Antibody variants against a bacterial DUF7668 domain-containing protein

Target, a bacterial DUF7668 domain-containing protein: MDLELSTFIPIIKEMVYHISIDDYASIERKGQNGDILVEDLAYVIHLYPYTIIPLPDEAFDLAESYFIEEKKSLDVYIPFWTKEEGRSDLMLALSCYINDGAEEVIIYDVYIP

Starting antibody Fv, with heavy (H:) and light (L:) chains each numbered sequentially: VH: QVQLQESGPGLVKPSETLSLTCTVSGFSVDSNHWHWVRQAPGKGLEWLGVIINPDDTHYNTPFTSRLTISVDTSKNQFSLKLSSVTAADTAVYYCARSQSFYLDHWGQGTLVTVSS VL: EIVLTQSPDFQSVTPKEKVTITCRASQSVIGFLHWYQQKPDQSPKLLIKHAPILVSGIPSRFSGSGSGTDFTLTINSLEAEDAATYYCQQMLSLPATFGQGTKLEIK

Co-folded model of the target and the binder:
Amino acid sequence: MDLELSTFIPIIKEMVYHISIDDYASIERKGQNGDILVEDLAYVIHLYPYTIIPLPDEAFDLAESYFIEEKKSLDVYIPFWTKEEGRSDLMLALSCYINDGAEEVIIYDVYIP
Amino acid sequence: QVQLQESGPGLVKPSETLSLTCTVSGFSVDSNHWHWVRQAPGKGLEWLGVIINPDDTHYNTPFTSRLTISVDTSKNQFSLKLSSVTAADTAVYYCARSQSFYLDHWGQGTLVTVSS
Amino acid sequence: EIVLTQSPDFQSVTPKEKVTITCRASQSVIGFLHWYQQKPDQSPKLLIKHAPILVSGIPSRFSGSGSGTDFTLTINSLEAEDAATYYCQQMLSLPATFGQGTKLEIK
């Protein structure tokens, strides 16, 4: 069974909104940081010289996604957006899956290609 | 916890292809970014490349024509192939995982000797 | 490509002394500079990430500082087990690069 990116768009939007307002407590409370320390995520975002903003709808047209049969998960790669750049070089790498009927999204990296 | 283990032949003849595999446990190979780094005897660390996703692999400039990094999701492994090797390719080869711009997990390393 | 230049290449040190190792980047890495320790016949081990952030489980005698192009690793009150080669590393800009390494030996 394949997963669709559209299933996870609301959660990804909410996640980036929290990042954009420095609400990493919400990220950690939902377990969305996975194996990344929220302090590392916050530090990267604060060091990045541009201002992260919520994702516009068009951001999802730029997302790449890959279904992982062995995990029953969807890996999603999507650029952040910033006030200064629009589309940023800073990328968000996500693992998306269904757990007990609930959609979950886990951050597993932040990087620049 | 995450564990990485390199495997492959320890001896490769010049002009042949060096082939190594990194077996990953504790994490899925597909939801992470995987690197190869090498170290010639008595020398420093040299980054070889990374696979970010199936369509996005980056190689260090000297290796762009000879290096291939790939994943095998069914075995939870990723691999290195380095073609046309010479004695200069003799090194300990490490596989590693990255997150947040740093390499947080390393394999034990495997020595590959290129010799006739 | 961002070149990382470490200093010194080698230092023989007495236990309990303070050791300072520097890393200079050919262009700004902002604060995305990391330090690894490698003991003989072992794989590298992350000590410090993002310039000053000490990794959990690393002794507090290790510290890092710097931003932009100039970074420092400090070992306060060196211990015998700290004999190793130390590398700085960046991958803000690919290709990822390491400094050439600084070998510390205990007298």

All structures and binding effects described here were predicted by computation, not measured in a laboratory.

Trial 1 made the framework edit L:K49R, and predicted affinity increased. L:Lys49 had formed a salt bridge with target Asp40. Arginine kept that bridge and also packed against the aspartate, perhaps because its broad guanidinium group offers more surface. Elsewhere, H:His33 gained packing against target Tyr108. This variant became the parent sequence, the best so far and the basis for further edits.

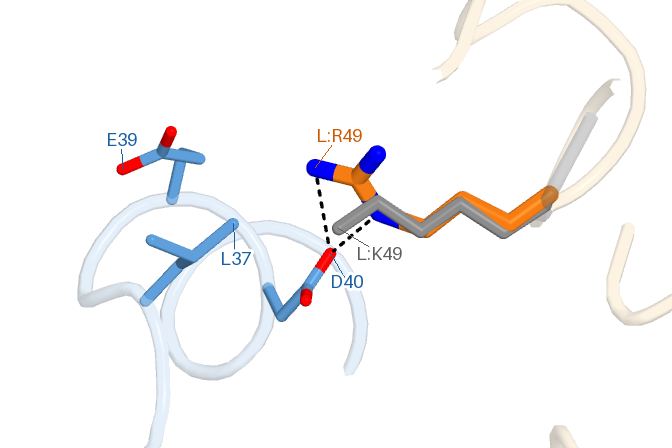
L:K49R beside target Leu37, Glu39 and Asp40, with the old side chain in gray, the new one in orange and target residues in blue. These views use one predicted model apiece and draw its polar contacts as dashes; the text follows the consensus of the predictions, so the two can differ.

Trial 2, H:S98Y in CDR-H3, was strongly disfavored by the calculation. H:Ser98 had only grazed target Asp109, and the variant could not be placed reliably on the target. A position with little contact may still lack room for an aromatic ring.

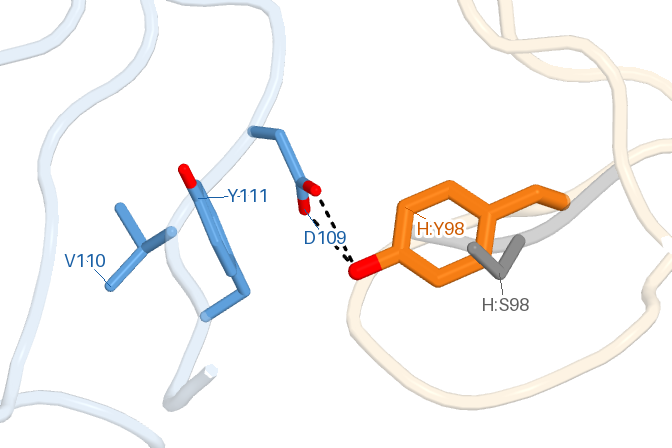
H:S98Y near target Asp109, Val110 and Tyr111.

Trial 3 combined H:N32I/H:F101V, in CDR-H1 and CDR-H3, and the predicted effect was strongly negative. H:Asn32 had made marginal contact with target Tyr108, whereas H:Phe101 had packed against target Val44, Leu90, Tyr111 and Ile112. No dependable complex emerged. Valine probably could not cover that hydrophobic patch, although the effects of the two edits could not be separated.

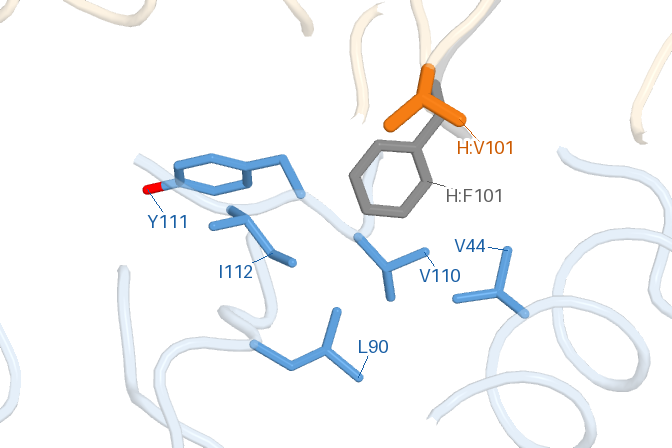
H:F101V overlaid on the parent's pose, with target Val44, Leu90, Tyr111 and Ile112.

Trial 4, H:S31K/L:F32L in CDR-H1 and CDR-L1, greatly underperformed in silico. H:Ser31 had hydrogen-bonded to target Lys71 and Asp75 and rested against Tyr108, while L:Phe32 had covered target Val44 and Leu47. The variant's binding mode was uncertain. A long cation near target Lys71, the loss of the aromatic face, or both could have been responsible.

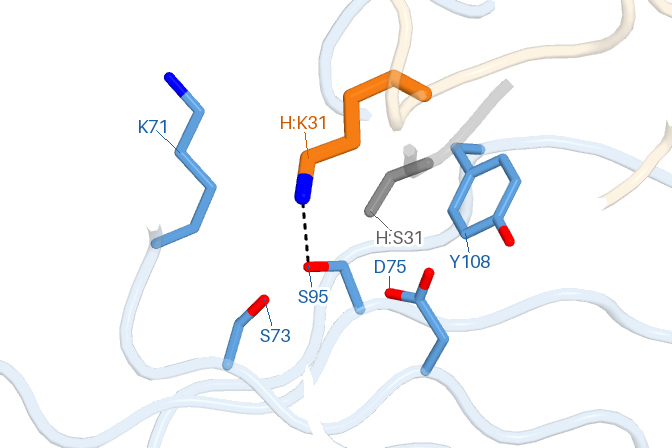
H:S31K among target Lys71, Asp75, Ser95 and Tyr108.

Trial 5 introduced L:G31D in CDR-L1 and was predicted to be very harmful. The glycine had just brushed target Leu47, and the variant gave no trustworthy pose. Aspartate may have put a charge against a nonpolar surface, or disturbed a loop shape that glycine allowed.

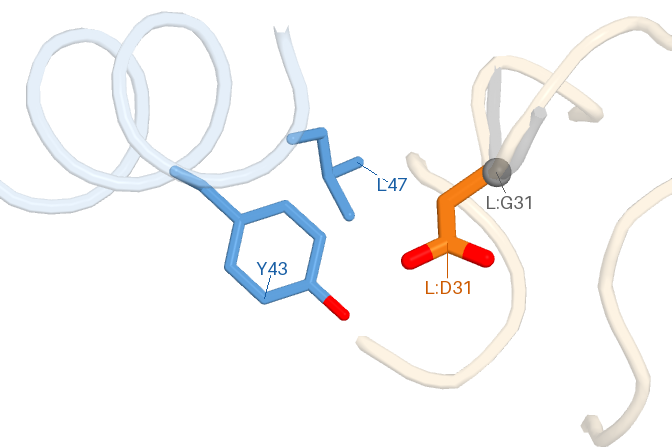
L:G31D overlaid on the parent's pose, near target Tyr43 and Leu47.

With H:Y102R in CDR-H3, trial 6 decreased predicted affinity. H:Tyr102 had both packed against target Asp40 and hydrogen-bonded to it. Arginine made a salt bridge there instead, and target Asp35 gained a salt bridge from H:Arg97 and a hydrogen bond from H:Gln99. These polar gains apparently did not compensate for the ring, possibly because exposed charges are already well satisfied by water.

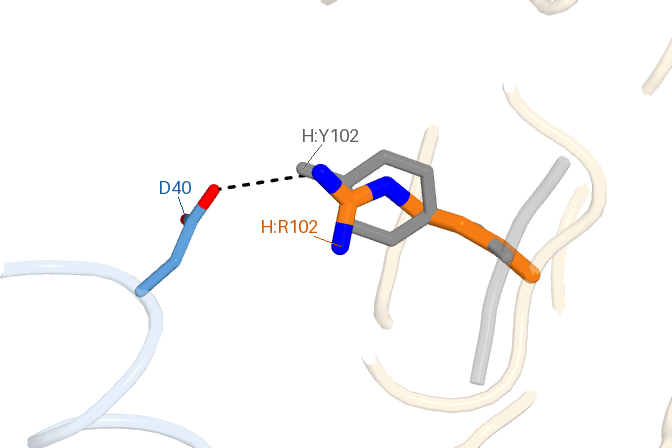
H:Y102R beside target Asp40.

Trial 7 paired H:S100K/L:P52R, in CDR-H3 and CDR-L2, and the calculation disfavored it heavily. H:Ser100 had made a backbone hydrogen bond to target Asp109, and L:Pro52 had scarcely reached target Tyr43. Without a reliable structure for the variant, the cause remained open. Partial burial of lysine's charge and loss of proline's constraint on the loop were both plausible.

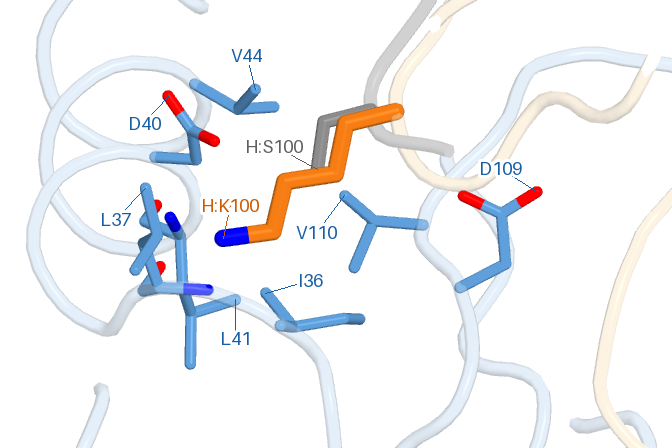
H:S100K overlaid on the parent's pose, with target Ile36, Asp40, Val44, Asp109 and Val110.

Trial 8 made H:F101W alone, and predicted affinity fell sharply. Phenylalanine had fitted against target Val44, Leu90, Tyr111 and Ile112, but the tryptophan variant found no convincing placement. Both residues are aromatic, so the likely problem was the size or shape of the indole.

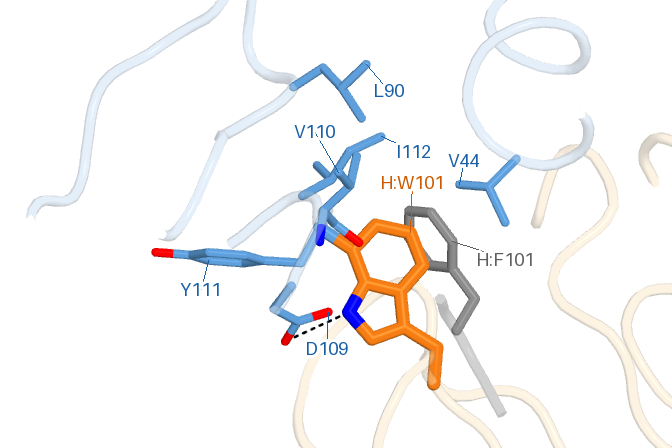
H:F101W among target Val44, Leu90, Tyr111 and Ile112.

Trial 9, H:S31R, had a negative predicted effect. Arginine still packed against target Tyr108, but exchanged serine's hydrogen bonds to target Lys71 and Asp75 for one to Ser95. H:Asn32 gained a hydrogen bond to the backbone of target Tyr108, while H:Ser28 lost its packing against target Lys71 and H:His33 its packing against target Tyr108. The longer side chain seemed to disrupt a compact local network.

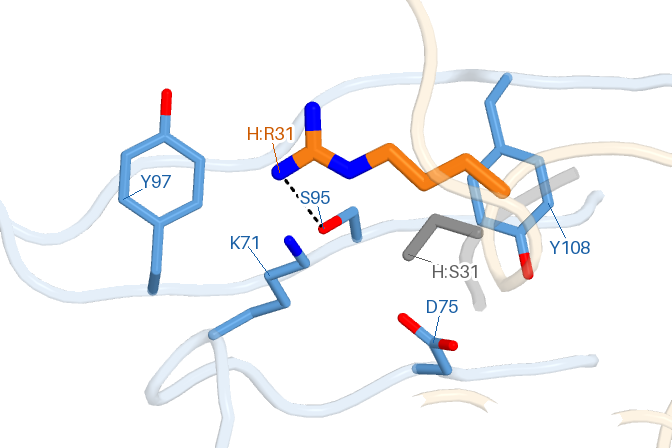
H:S31R with target Lys71, Asp75, Ser95 and Tyr108.

In trial 10, H:Q99M in CDR-H3 underperformed the parent sequence in silico. Glutamine had packed against target Ile36, and methionine reached both Ile36 and Asp35, but H:His33 lost its packing against target Tyr108. A nonpolar side chain may have been a poorer neighbor for the aspartate than an amide was.

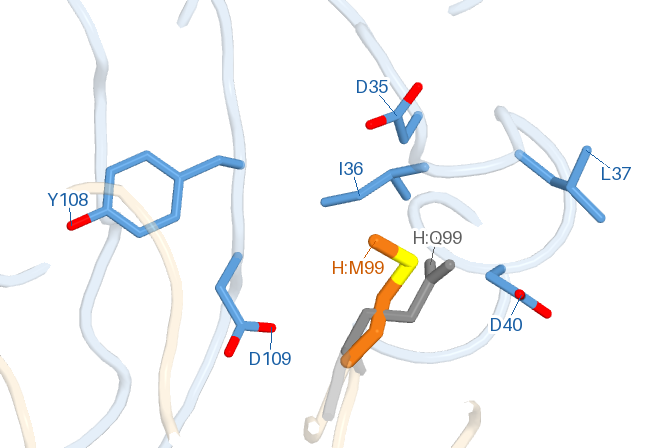
H:Q99M near target Asp35, Ile36 and Tyr108.

Trial 11, H:S31W, was predicted to be severely harmful. The serine hydroxyl beside target Lys71 and Asp75 was removed, and no credible complex was obtained. Together with the arginine result, and consistent with the paired lysine edit, this suggested that the site suited a small polar residue.

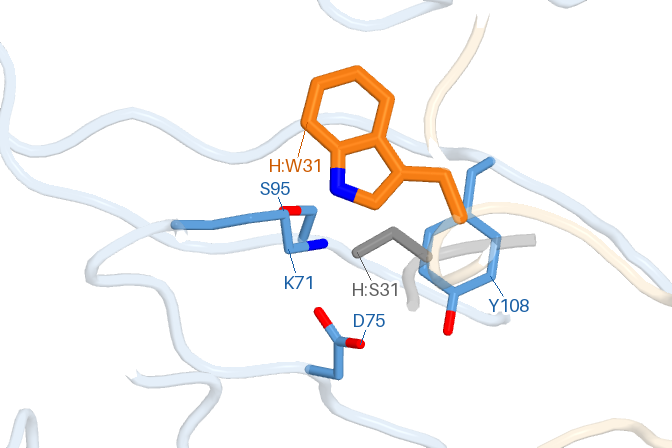
H:S31W beside target Lys71, Asp75, Ser95 and Tyr108.

Trial 12 combined H:T57I/H:H58R in CDR-H2 and was favored by the calculation. Neither H:Thr57 nor H:Ile57 made lasting contact with the target. H:His58 had only skimmed target Pro113, whereas arginine packed against it. H:Asn53 also gained a hydrogen bond to target Glu64, and H:Thr73 went from hydrogen-bonding with target Glu70 to packing against it. Arginine's reach offered one explanation, but neither edit was tested alone. Both entered the parent sequence.

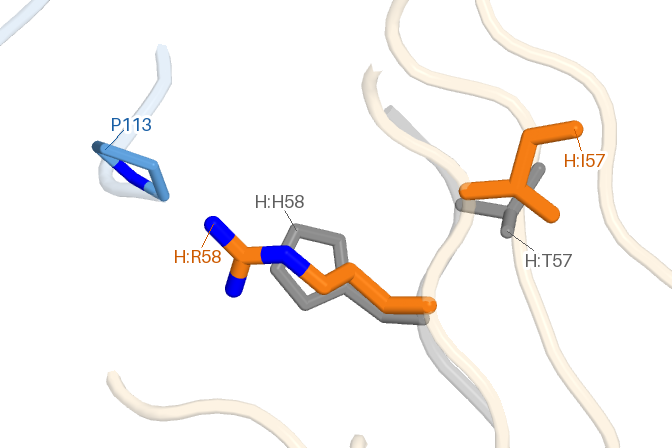
H:T57I/H:H58R with target Pro113.

Trial 13 made H:I52L, also in CDR-H2, and the predicted effect was positive. Isoleucine had packed against target Tyr111, and leucine kept that contact while adding Pro113. The two side chains are isomers, so moving the branch point outward probably improved the fit without adding bulk. The edit was carried forward.

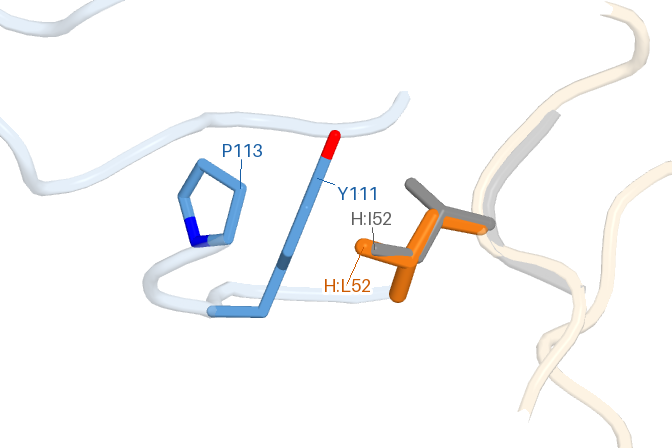
H:I52L beside target Tyr111 and Pro113.

Trial 14, H:R97K/H:F101Y in CDR-H3, caused a large decrease in predicted affinity. H:Arg97 had lightly touched target Asp35, and lysine held no steady contact. H:Tyr101 packed against target Val44 and Val110 and hydrogen-bonded to the Val110 backbone, but lacked phenylalanine's contacts with Leu90, Tyr111 and Ile112. The antibody shifted, gaining some contacts while H:Phe27, H:Ser28 and H:Asp30 lost their packing against target Asp35, Lys71 and Ile68, respectively. The hydroxyl's need for a partner may have driven the shift, though the lysine could have contributed.

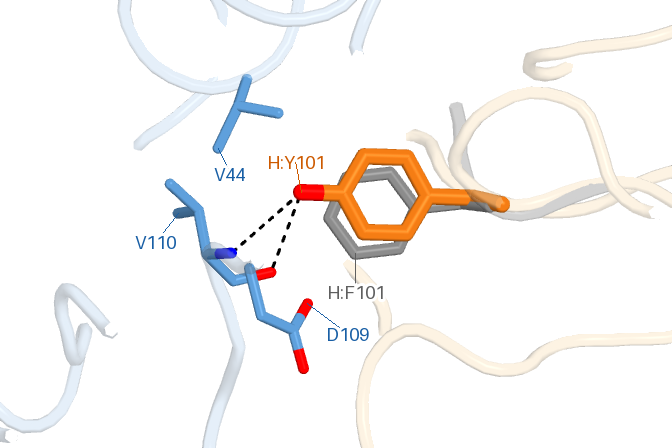
H:F101Y near target Val44, Asp109 and Val110, with the parent overlaid on the variant's pose.

Trial 15 introduced H:S100L in CDR-H3 and outperformed the parent sequence in silico. Leucine preserved the backbone hydrogen bond to target Asp109 and added packing against Ile36, Asp40, Val44 and Val110. H:Gln99 gained a hydrogen bond to target Asp35, H:Phe101 reached target Val110, and H:Asp30 no longer lay close to the like charge of target Glu70. In exchange, target Asp40 lost its hydrogen bond from H:Tyr102 and its packing with L:Arg49. Leucine apparently filled a largely nonpolar hollow, which would also have been a poor setting for the lysine of trial 7. The edit was kept.

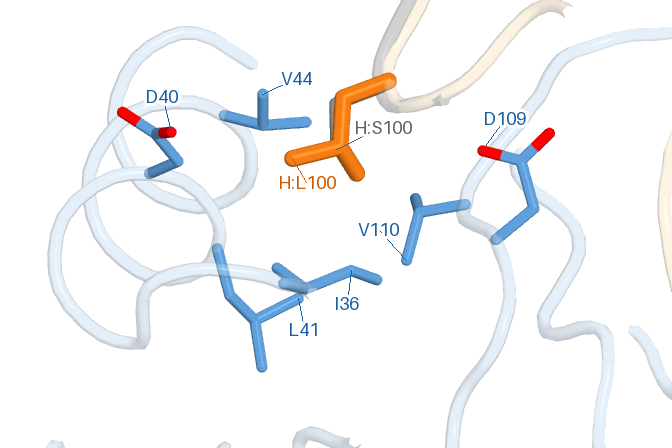
H:S100L among target Ile36, Asp40, Val44, Asp109 and Val110.

Trial 16, L:L92T in CDR-L3, was predicted to be harmless, with essentially no change. Leucine and threonine each made only glancing contact with target Ile112, so little seemed to depend on the choice between them. The parent sequence retained leucine.

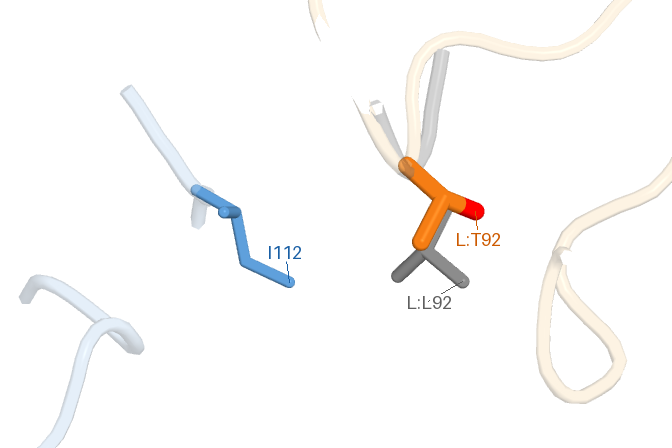
L:L92T near target Ile112.

Trial 17 made H:H33Y in CDR-H1, with a strongly negative predicted effect. Histidine had packed against target Tyr108, Asp109 and Tyr111 and hydrogen-bonded to Asp109. Tyrosine packed against target Tyr77, Asp109 and Tyr111, but lost that hydrogen bond. H:Ser31 also lost its bonds to target Asp75, and H:Asp30 again approached target Glu70. The larger ring probably displaced a well-matched polar arrangement, and new hydrogen bonds from H:Thr73 and H:Gln99 did not make up for it.

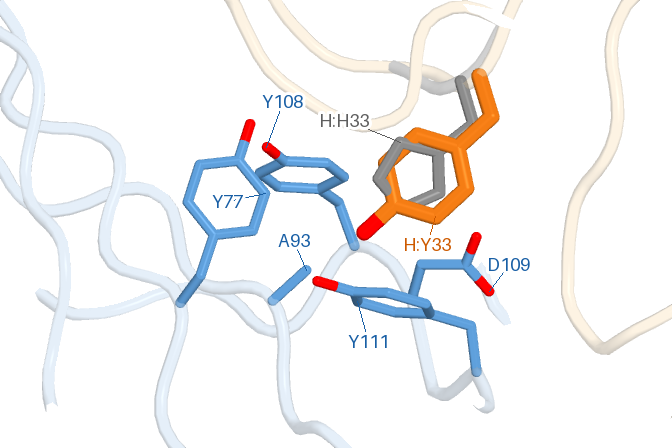
H:H33Y with target Tyr77, Tyr108, Asp109 and Tyr111.

The best design overall was that of trial 15, which carried H:I52L/H:T57I/H:H58R/H:S100L/L:K49R. It far outperformed the start in silico, and its interface was predicted with confidence.

Final sequence: VH: QVQLQESGPGLVKPSETLSLTCTVSGFSVDSNHWHWVRQAPGKGLEWLGVILNPDDIRYNTPFTSRLTISVDTSKNQFSLKLSSVTAADTAVYYCARSQLFYLDHWGQGTLVTVSS VL: EIVLTQSPDFQSVTPKEKVTITCRASQSVIGFLHWYQQKPDQSPKLLIRHAPILVSGIPSRFSGSGSGTDFTLTINSLEAEDAATYYCQQMLSLPATFGQGTKLEIK

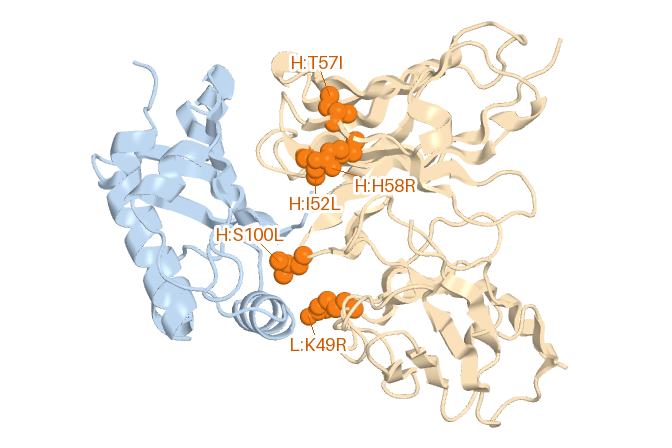
The whole final complex, with the target in pale blue, the antibody in pale orange and side chains that differ from the start as orange spheres.

Against this target, the predictions favored a closely fitted hydrophobic center in CDR-H3. H:Leu100 lay against target Ile36, Val44 and Val110, and H:Phe101 covered target Val44, Leu90 and Val110 through Ile112. Beside them, L:Phe32, L:His50 and L:Ile53 met the target helix bearing Tyr43, Val44 and Leu47. In CDR-H2, leucine was preferred to isoleucine at H:52, where it joined H:Arg58 against target Pro113, while H:Asn53, H:Pro54 and H:Asp55 gathered around target Tyr66.

Around that center, the predictions favored specific polar partners: small H:Ser31 for target Lys71 and Asp75, H:His33 for target Asp109, H:Gln99 for target Asp35, and L:Arg49 for target Asp40.

The calculations argued against bulky residues at H:31 and H:98, tyrosine at H:33 and aspartate at L:31, and every variant that replaced H:Phe101 fared much worse. Although the target is acidic, adding positive charge was no general route to higher predicted affinity, as arginine at H:31 and H:102 showed. The favored variants added packing while leaving the central contacts in place.